# Editing a minibinder against the Gemella protein CJ218_03680

A phenylalanine sits midway along a helix of the UPF0291 protein CJ218_03680 from Gemella, with a leucine one turn before it and a methionine one turn after. This greasy stripe, bordered by lysines and arginines, is the center of the target site for an 85-residue minibinder.

Target sequence: MEMKEIIEKINSLNALKKERELTSEESEELAKYRQLYLQNFKANMRNILENTKVINEDGEDITPKKKGK

Starting binder: PSPFSIMAATVLTEIPILSRRYPKAKVKGGPAEIIYRNLRELFSKLLSDDDFREIDRKLKKLSDAVVVLLAYVVLDSMDELEAAQ

Modelled complex:
């Protein structure tokens, strides 16, 4: 599922939540799409960060190290 | 508290710590602007309106280096949320 579609679904359910309480089914759906959003965000952000370094004033590389990368 | 409220609290706690610890750090290689936009979008979609407004106000003032470091904090927070399920 494309990130755009995930975002549109989350926006729709969040807008509905402002008008009334979500049903149990709608709440489960929102949780499902939020989890899909998080999974896609993590993968994308990790890819961006692989090419990124943080260098302190003294020239030291202070880029955090992640497990498995 | 909800898992997203915990993430918001972590972000708000880390912002002044990172800013104070690394005031002159620089970013090499990566597009800090893209990282900033992705973090802002994440917060806007997942956090309450009040949490987002507070974080957004602080986020726009951060150096590129602190933005990158905060991205790692957010990724760690996400991993912790998954492990708690």
């Amino acid at each position: 599922m494309e990130m755009k579609e995930i975002i549109e679904k989350i926006n729709s359910l969040n807008a509905l939540k402002k008008e009334r309480e979500l049903t149990s089914e709608e709440s489960e759906e929102l949780a499902k799409y939020r989890q899909l959003y998080l999974q896609n965000f993590k993968a994308n952000m990790r890819n961006i960060l692989e090419n990124t370094k943080v260098i302190n004033e003294d020239g030291e590389d202070i880029t955090p190290k992640k497990k498995g990368k | 508290p909800s898992p997203f409220s915990i993430m918001a609290a972590t972000v708000l706690t880390e912002i002044p710590i990172l800013s104070r610890r690394y005031p002159k750090a620089k970013v090499k290689g990566g597009p800090a602007e893209i990282i900033y936009r992705n973090l802002r979008e994440l917060f806007s979609k997942l956090l309450s309106d009040d949490d987002f407004r507070e974080i957004d106000r602080k986020l726009k003032k951060l150096s590129d280096a602190v933005v990158v470091l905060l991205a790692y904090v957010v990724l760690d927070s996400m991993d912790e949320l998954e492990a708690a399920q």

The binder's second and fourth helices meet the stripe at target L38, F41 and M45, while a short binder strand pairs with the target's backbone at K53 and I55. Each variant is made from the working design, the best binder so far, and compared with it. All structures and binding effects here come from computation rather than experiment.

## I35W and Y72R

Predicted affinity falls when I35W and Y72R are made together. On the second helix, tryptophan extends position 35's reach to target L49 and T52. On the fourth, arginine gains a hydrogen bond to the backbone of target P64 but gives up the tyrosine's contacts with T63 and K66. Either crowding or the lost ring could be responsible, and neither edit is kept.

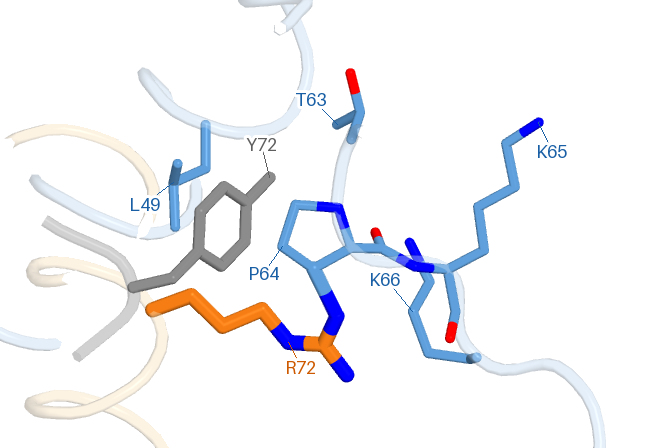
Y72R, with the old side chain in gray, the new one in orange, and target residues including L49, T63 and P64 in blue. Here and below, any dashes link polar atoms that lie close in one sampled model; the text counts only contacts that most of the models share.

## K24N and V27I

K24N with V27I leaves predicted affinity about level. Binder loop position 24 trades its salt bridge with target E57 for a hydrogen bond, and the strand's new isoleucine fits more closely against target T52. The salt bridge seems dispensable in this combination. The working design stays as it is.

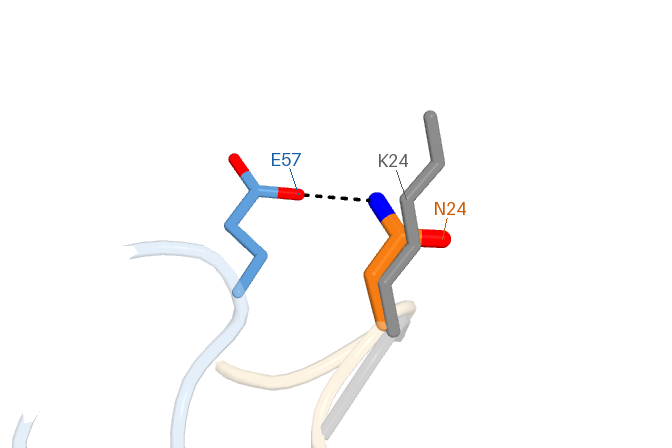
K24N beside target E57.

## V27I and I35V

Pairing V27I with I35V makes little predicted difference. Isoleucine again meets target T52, while the shorter valine holds target M45 but lets go of I48, which binder I34 picks up. The contacts appear merely to be redistributed, and both edits are dropped.

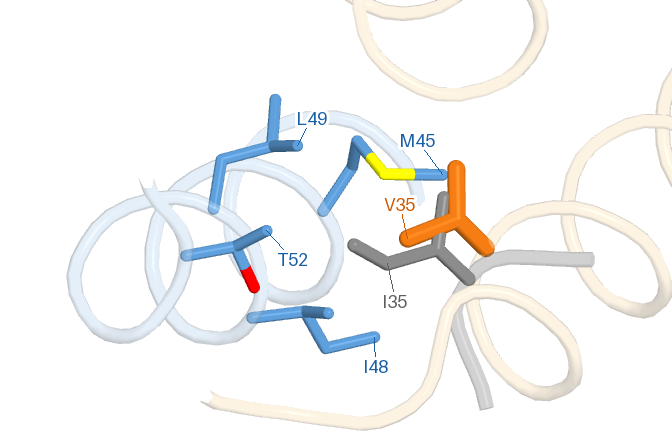
I35V near target M45, I48, L49 and T52.

## F4Y and A71L

F4Y and A71L bring a predicted gain. On the fourth helix, leucine keeps alanine's contacts with target M45 and L49 and also reaches F41. On the first, tyrosine stays against target L38 but loses R34. Fuller coverage of the stripe is a plausible reason, though binder E41 also gains a hydrogen bond to target Y37, and neither edit is tested alone. Both enter the working design.

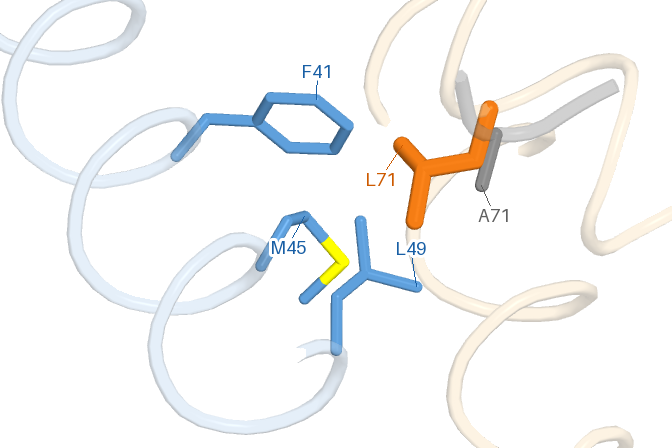
A71L with target F41, M45 and L49.

## M78I

With M78I alone, predicted affinity rises. This fourth-helix position touches target L38, F41 and K42 both before and after, and nearby binder L75 now meets F41 too. The branched, less flexible isoleucine may fit the same surface with less freedom to lose on binding. The edit is carried forward.

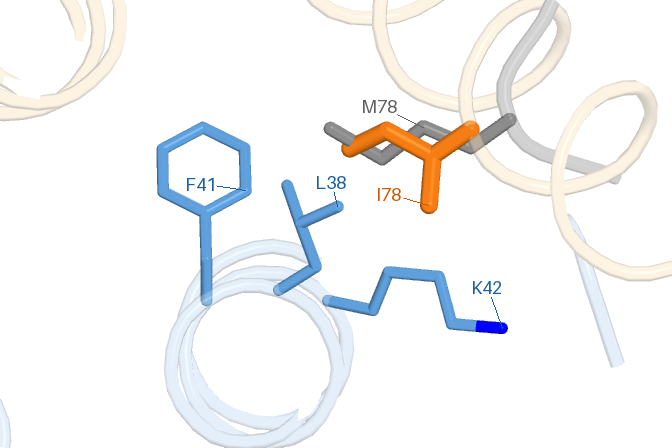
M78I against target L38, F41 and K42.

## D49T

D49T has no appreciable effect on predicted affinity. The aspartate, on the binder's third helix, only grazes target K18 at this stage, and threonine does the same, so there seems to be little to lose. Aspartate stays.

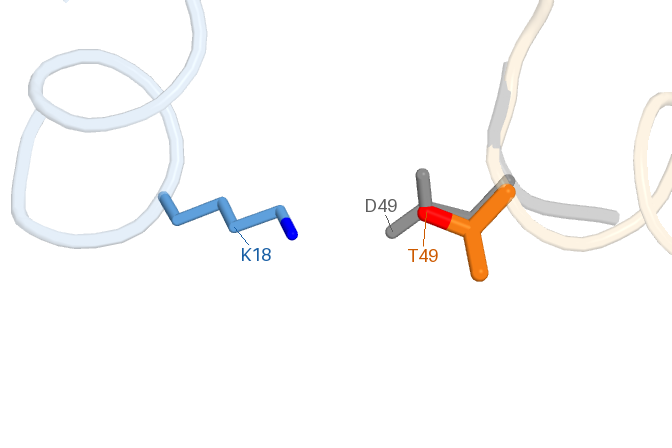
D49T near target K18.

## L46E

L46E produces a predicted loss. The second-helix leucine rests against target R34 and L38, whereas glutamate forms a salt bridge with R34 and leaves L38. The new charge pair apparently cannot repay the lost nonpolar contact and the cost of drawing a carboxylate out of water. The working design keeps leucine.

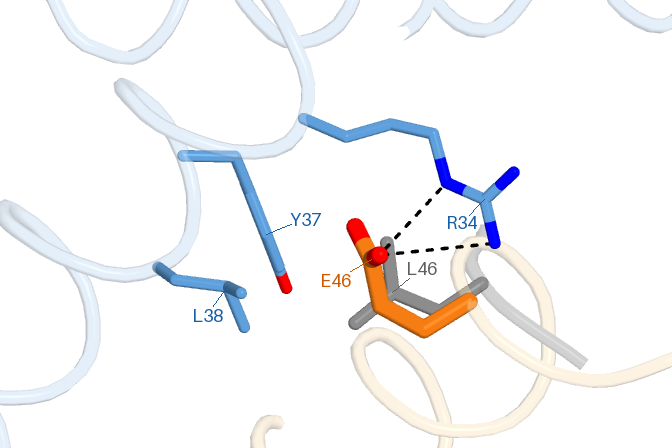
L46E among target R34, Y37 and L38.

## L71A and L81M

Predicted affinity holds steady under L71A and L81M. Alanine no longer reaches target F41, but binder I35 and L39 regain target M45. Farther along the fourth helix, methionine brushes target L38, where leucine had no lasting contact. This result cautions against crediting the earlier gain to A71L alone. Neither edit is adopted.

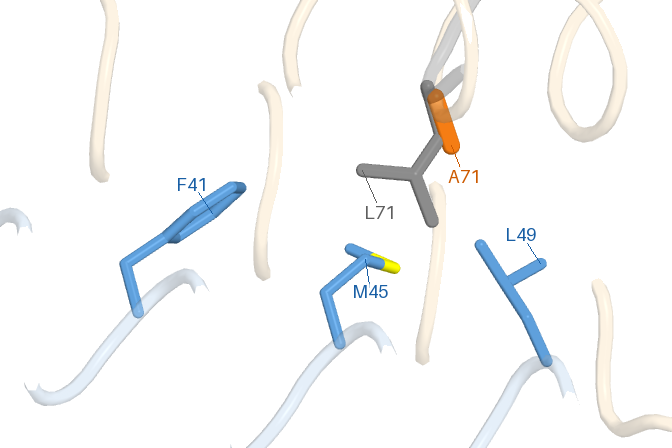
L71A with target F41, M45 and L49.

## I34K and I78Y

Combining I34K with I78Y makes predicted affinity fall sharply. The second-helix lysine leans on target I48, which isoleucine only skimmed. Tyrosine at 78 loses target F41 and touches Q39 instead, and binder E41 parts from target Y37. The ring may be too large for the space isoleucine fills, although the added charge could also hurt. Both edits are discarded.

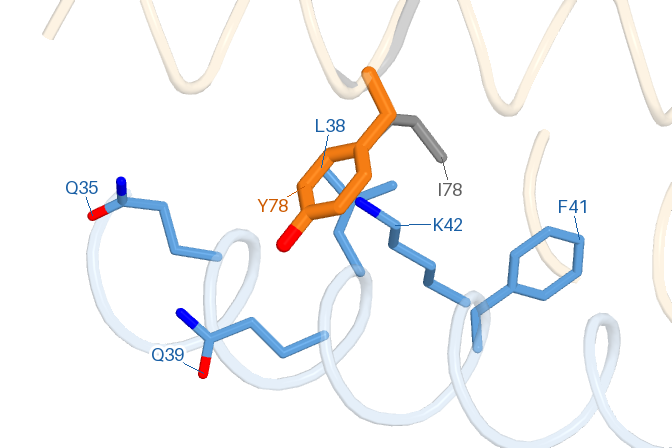
I78Y near target L38, Q39, F41 and K42.

## G29Y and Y72F

G29Y plus Y72F is about neutral for predicted affinity. In place of a loop glycine that hardly reaches target N51, tyrosine lies along N51, T52 and K53 and forms a backbone hydrogen bond with K53. Phenylalanine at 72 retains target L49, T63 and P64, suggesting that the hydroxyl matters little. The added contacts bring no evident net benefit, and the working design is unchanged.

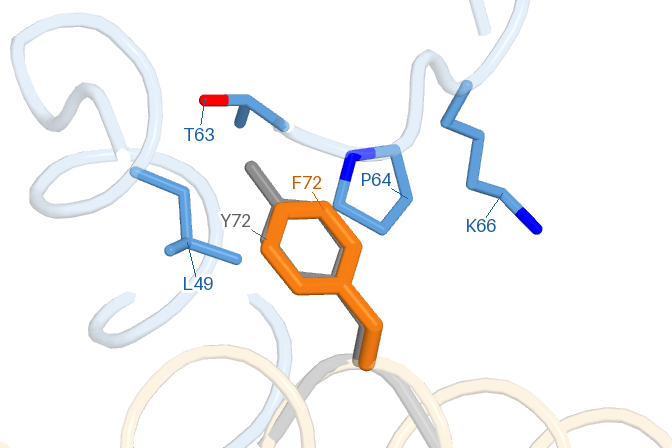
Y72F beside target L49, T63 and P64.

## L46W and I78K

A large predicted loss follows L46W and I78K. Tryptophan keeps target R34 but exchanges L38 for Y37. Lysine at 78 makes no stable contact, abandoning target L38, F41 and K42. A positive charge should suit that oily patch poorly, especially beside a target lysine, but the tryptophan may share the blame. Neither is kept.

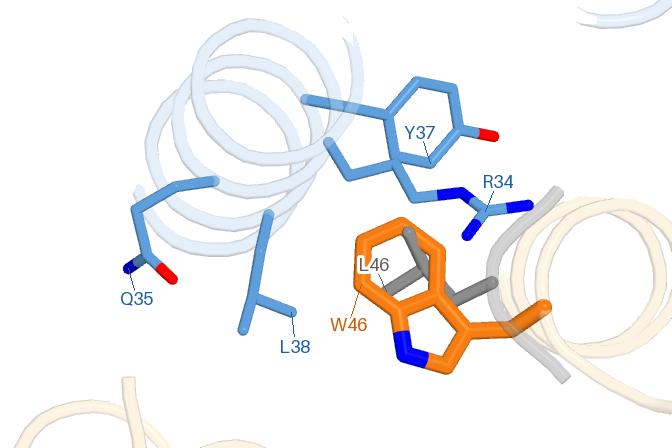
L46W among target R34, Y37 and L38.

## K45L and L81M

Predicted affinity rises with K45L and L81M. On the second helix, leucine gives up lysine's hydrogen bond to target N11, keeps I10 and a backbone hydrogen bond to N14, and adds I7 and Y37. Binder D49 also forms a salt bridge with target K18. Since M81 again only brushes target L38, leucine's nonpolar fit is the likelier cause, though it is not isolated. Both edits join the working design.

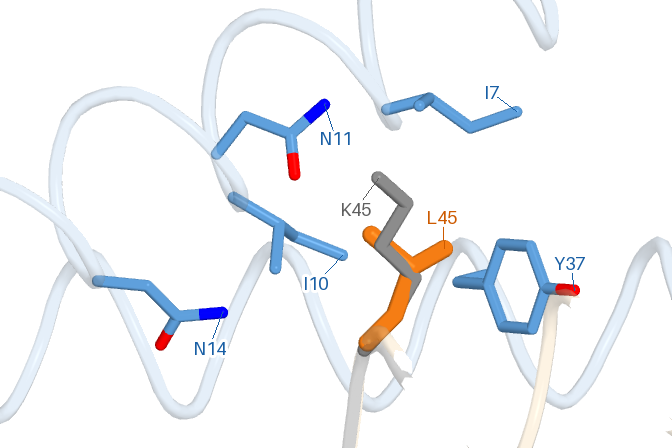
K45L with target I7, I10, N11, N14 and Y37.

## V68T

V68T scarcely moves predicted affinity. Threonine has valine's branched shape with a hydroxyl in place of one methyl, and it keeps target V54 while losing T52. This fourth-helix position seems to tolerate some polarity. Valine remains.

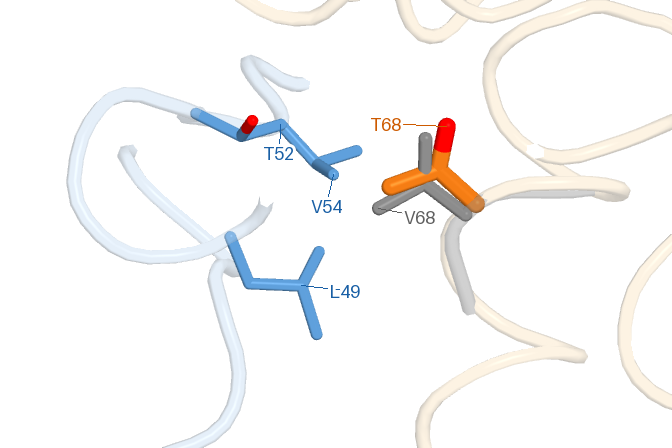
V68T near target L49, T52 and V54.

## Y22N and K26L

Y22N and K26L yield neither a predicted gain nor a loss. The smaller loop asparagine largely withdraws from target I62. On the strand, position 26 bonds to target I55 through its backbone, which leucine does just as lysine did. The edits are set aside.

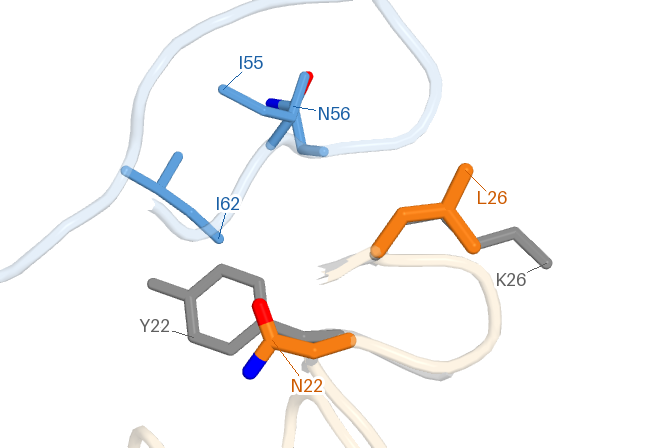
K26L and Y22N alongside target I55, N56 and I62.

## L45N and Y72I

For L45N with Y72I, predicted affinity falls steeply. Asparagine preserves the backbone hydrogen bond to target N14 but loses I7, I10 and Y37. Isoleucine at 72 holds only target P64, where tyrosine also spanned L49 and T63. Thinner packing at both ends of the interface probably explains the drop, with each edit's share unknown. Neither goes forward.

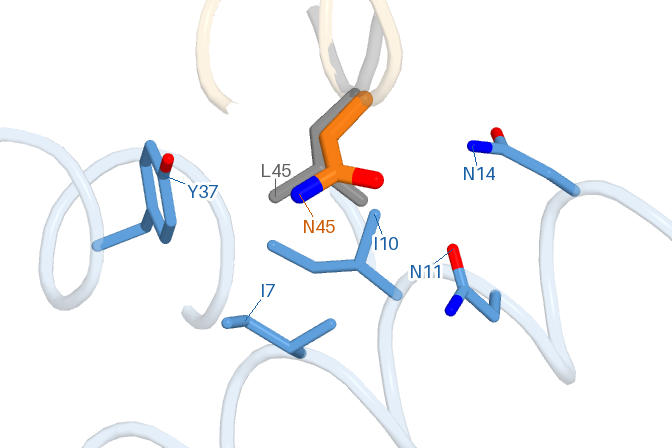
L45N with target I7, I10, N14 and Y37.

## L75W

L75W leaves predicted affinity roughly where it was. On the fourth helix, tryptophan keeps target K42 and trades F41 for M45, R46 and L49, while binder D79 loses its salt bridge to target R46. These changes may cancel out, and leucine stays.

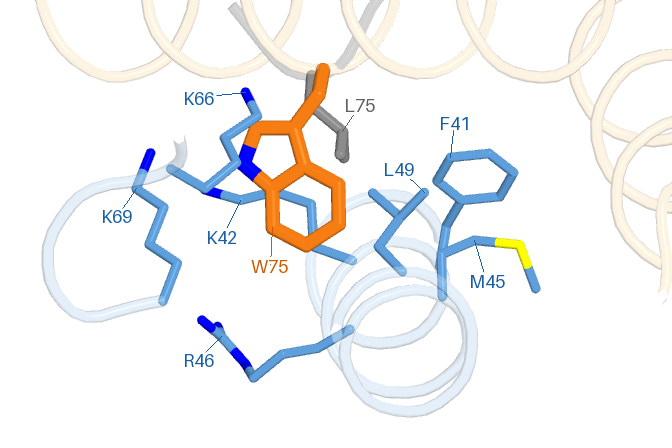
L75W among target F41, K42, M45, R46 and L49.

## What this target wants from a binder

The best design overall carries F4Y, K45L, A71L, M78I and L81M, and its predicted affinity is far above the start's, with a confidently modelled interface.

Final binder: PSPYSIMAATVLTEIPILSRRYPKAKVKGGPAEIIYRNLRELFSLLLSDDDFREIDRKLKKLSDAVVVLLLYVVLDSIDEMEAAQ

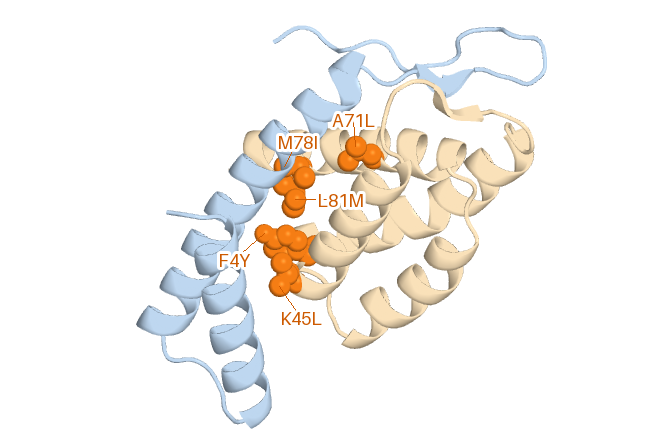
The final complex, with the target in pale blue, the binder in pale orange, and side chains that differ from the start as orange spheres.

The predictions favor medium-sized nonpolar side chains against the target's helices. The clearest cases, each supported by a single edit, are isoleucine at binder position 78, against target L38, F41 and K42, and leucine at 46, against target R34 and L38. Paired edits suggest leucine at 45 for target I7, I10 and Y37, and an aromatic ring at 72 for target L49, T63 and P64. Around this core, binder K26 and K28 pair with the target's strand through their backbones, and binder D79 and E82 offer negative charge to the patch formed by target K42 and R46.

Binder positions 22, 24, 26, 49, 68 and 75 appear tolerant of the substitutions tried. The predictions disfavor glutamate at 46, even with its salt bridge. They also disfavor the variants carrying lysine or tyrosine at 78, asparagine at 45, arginine or isoleucine at 72, or tryptophan at 35 or 46, although each of those edits comes with a partner.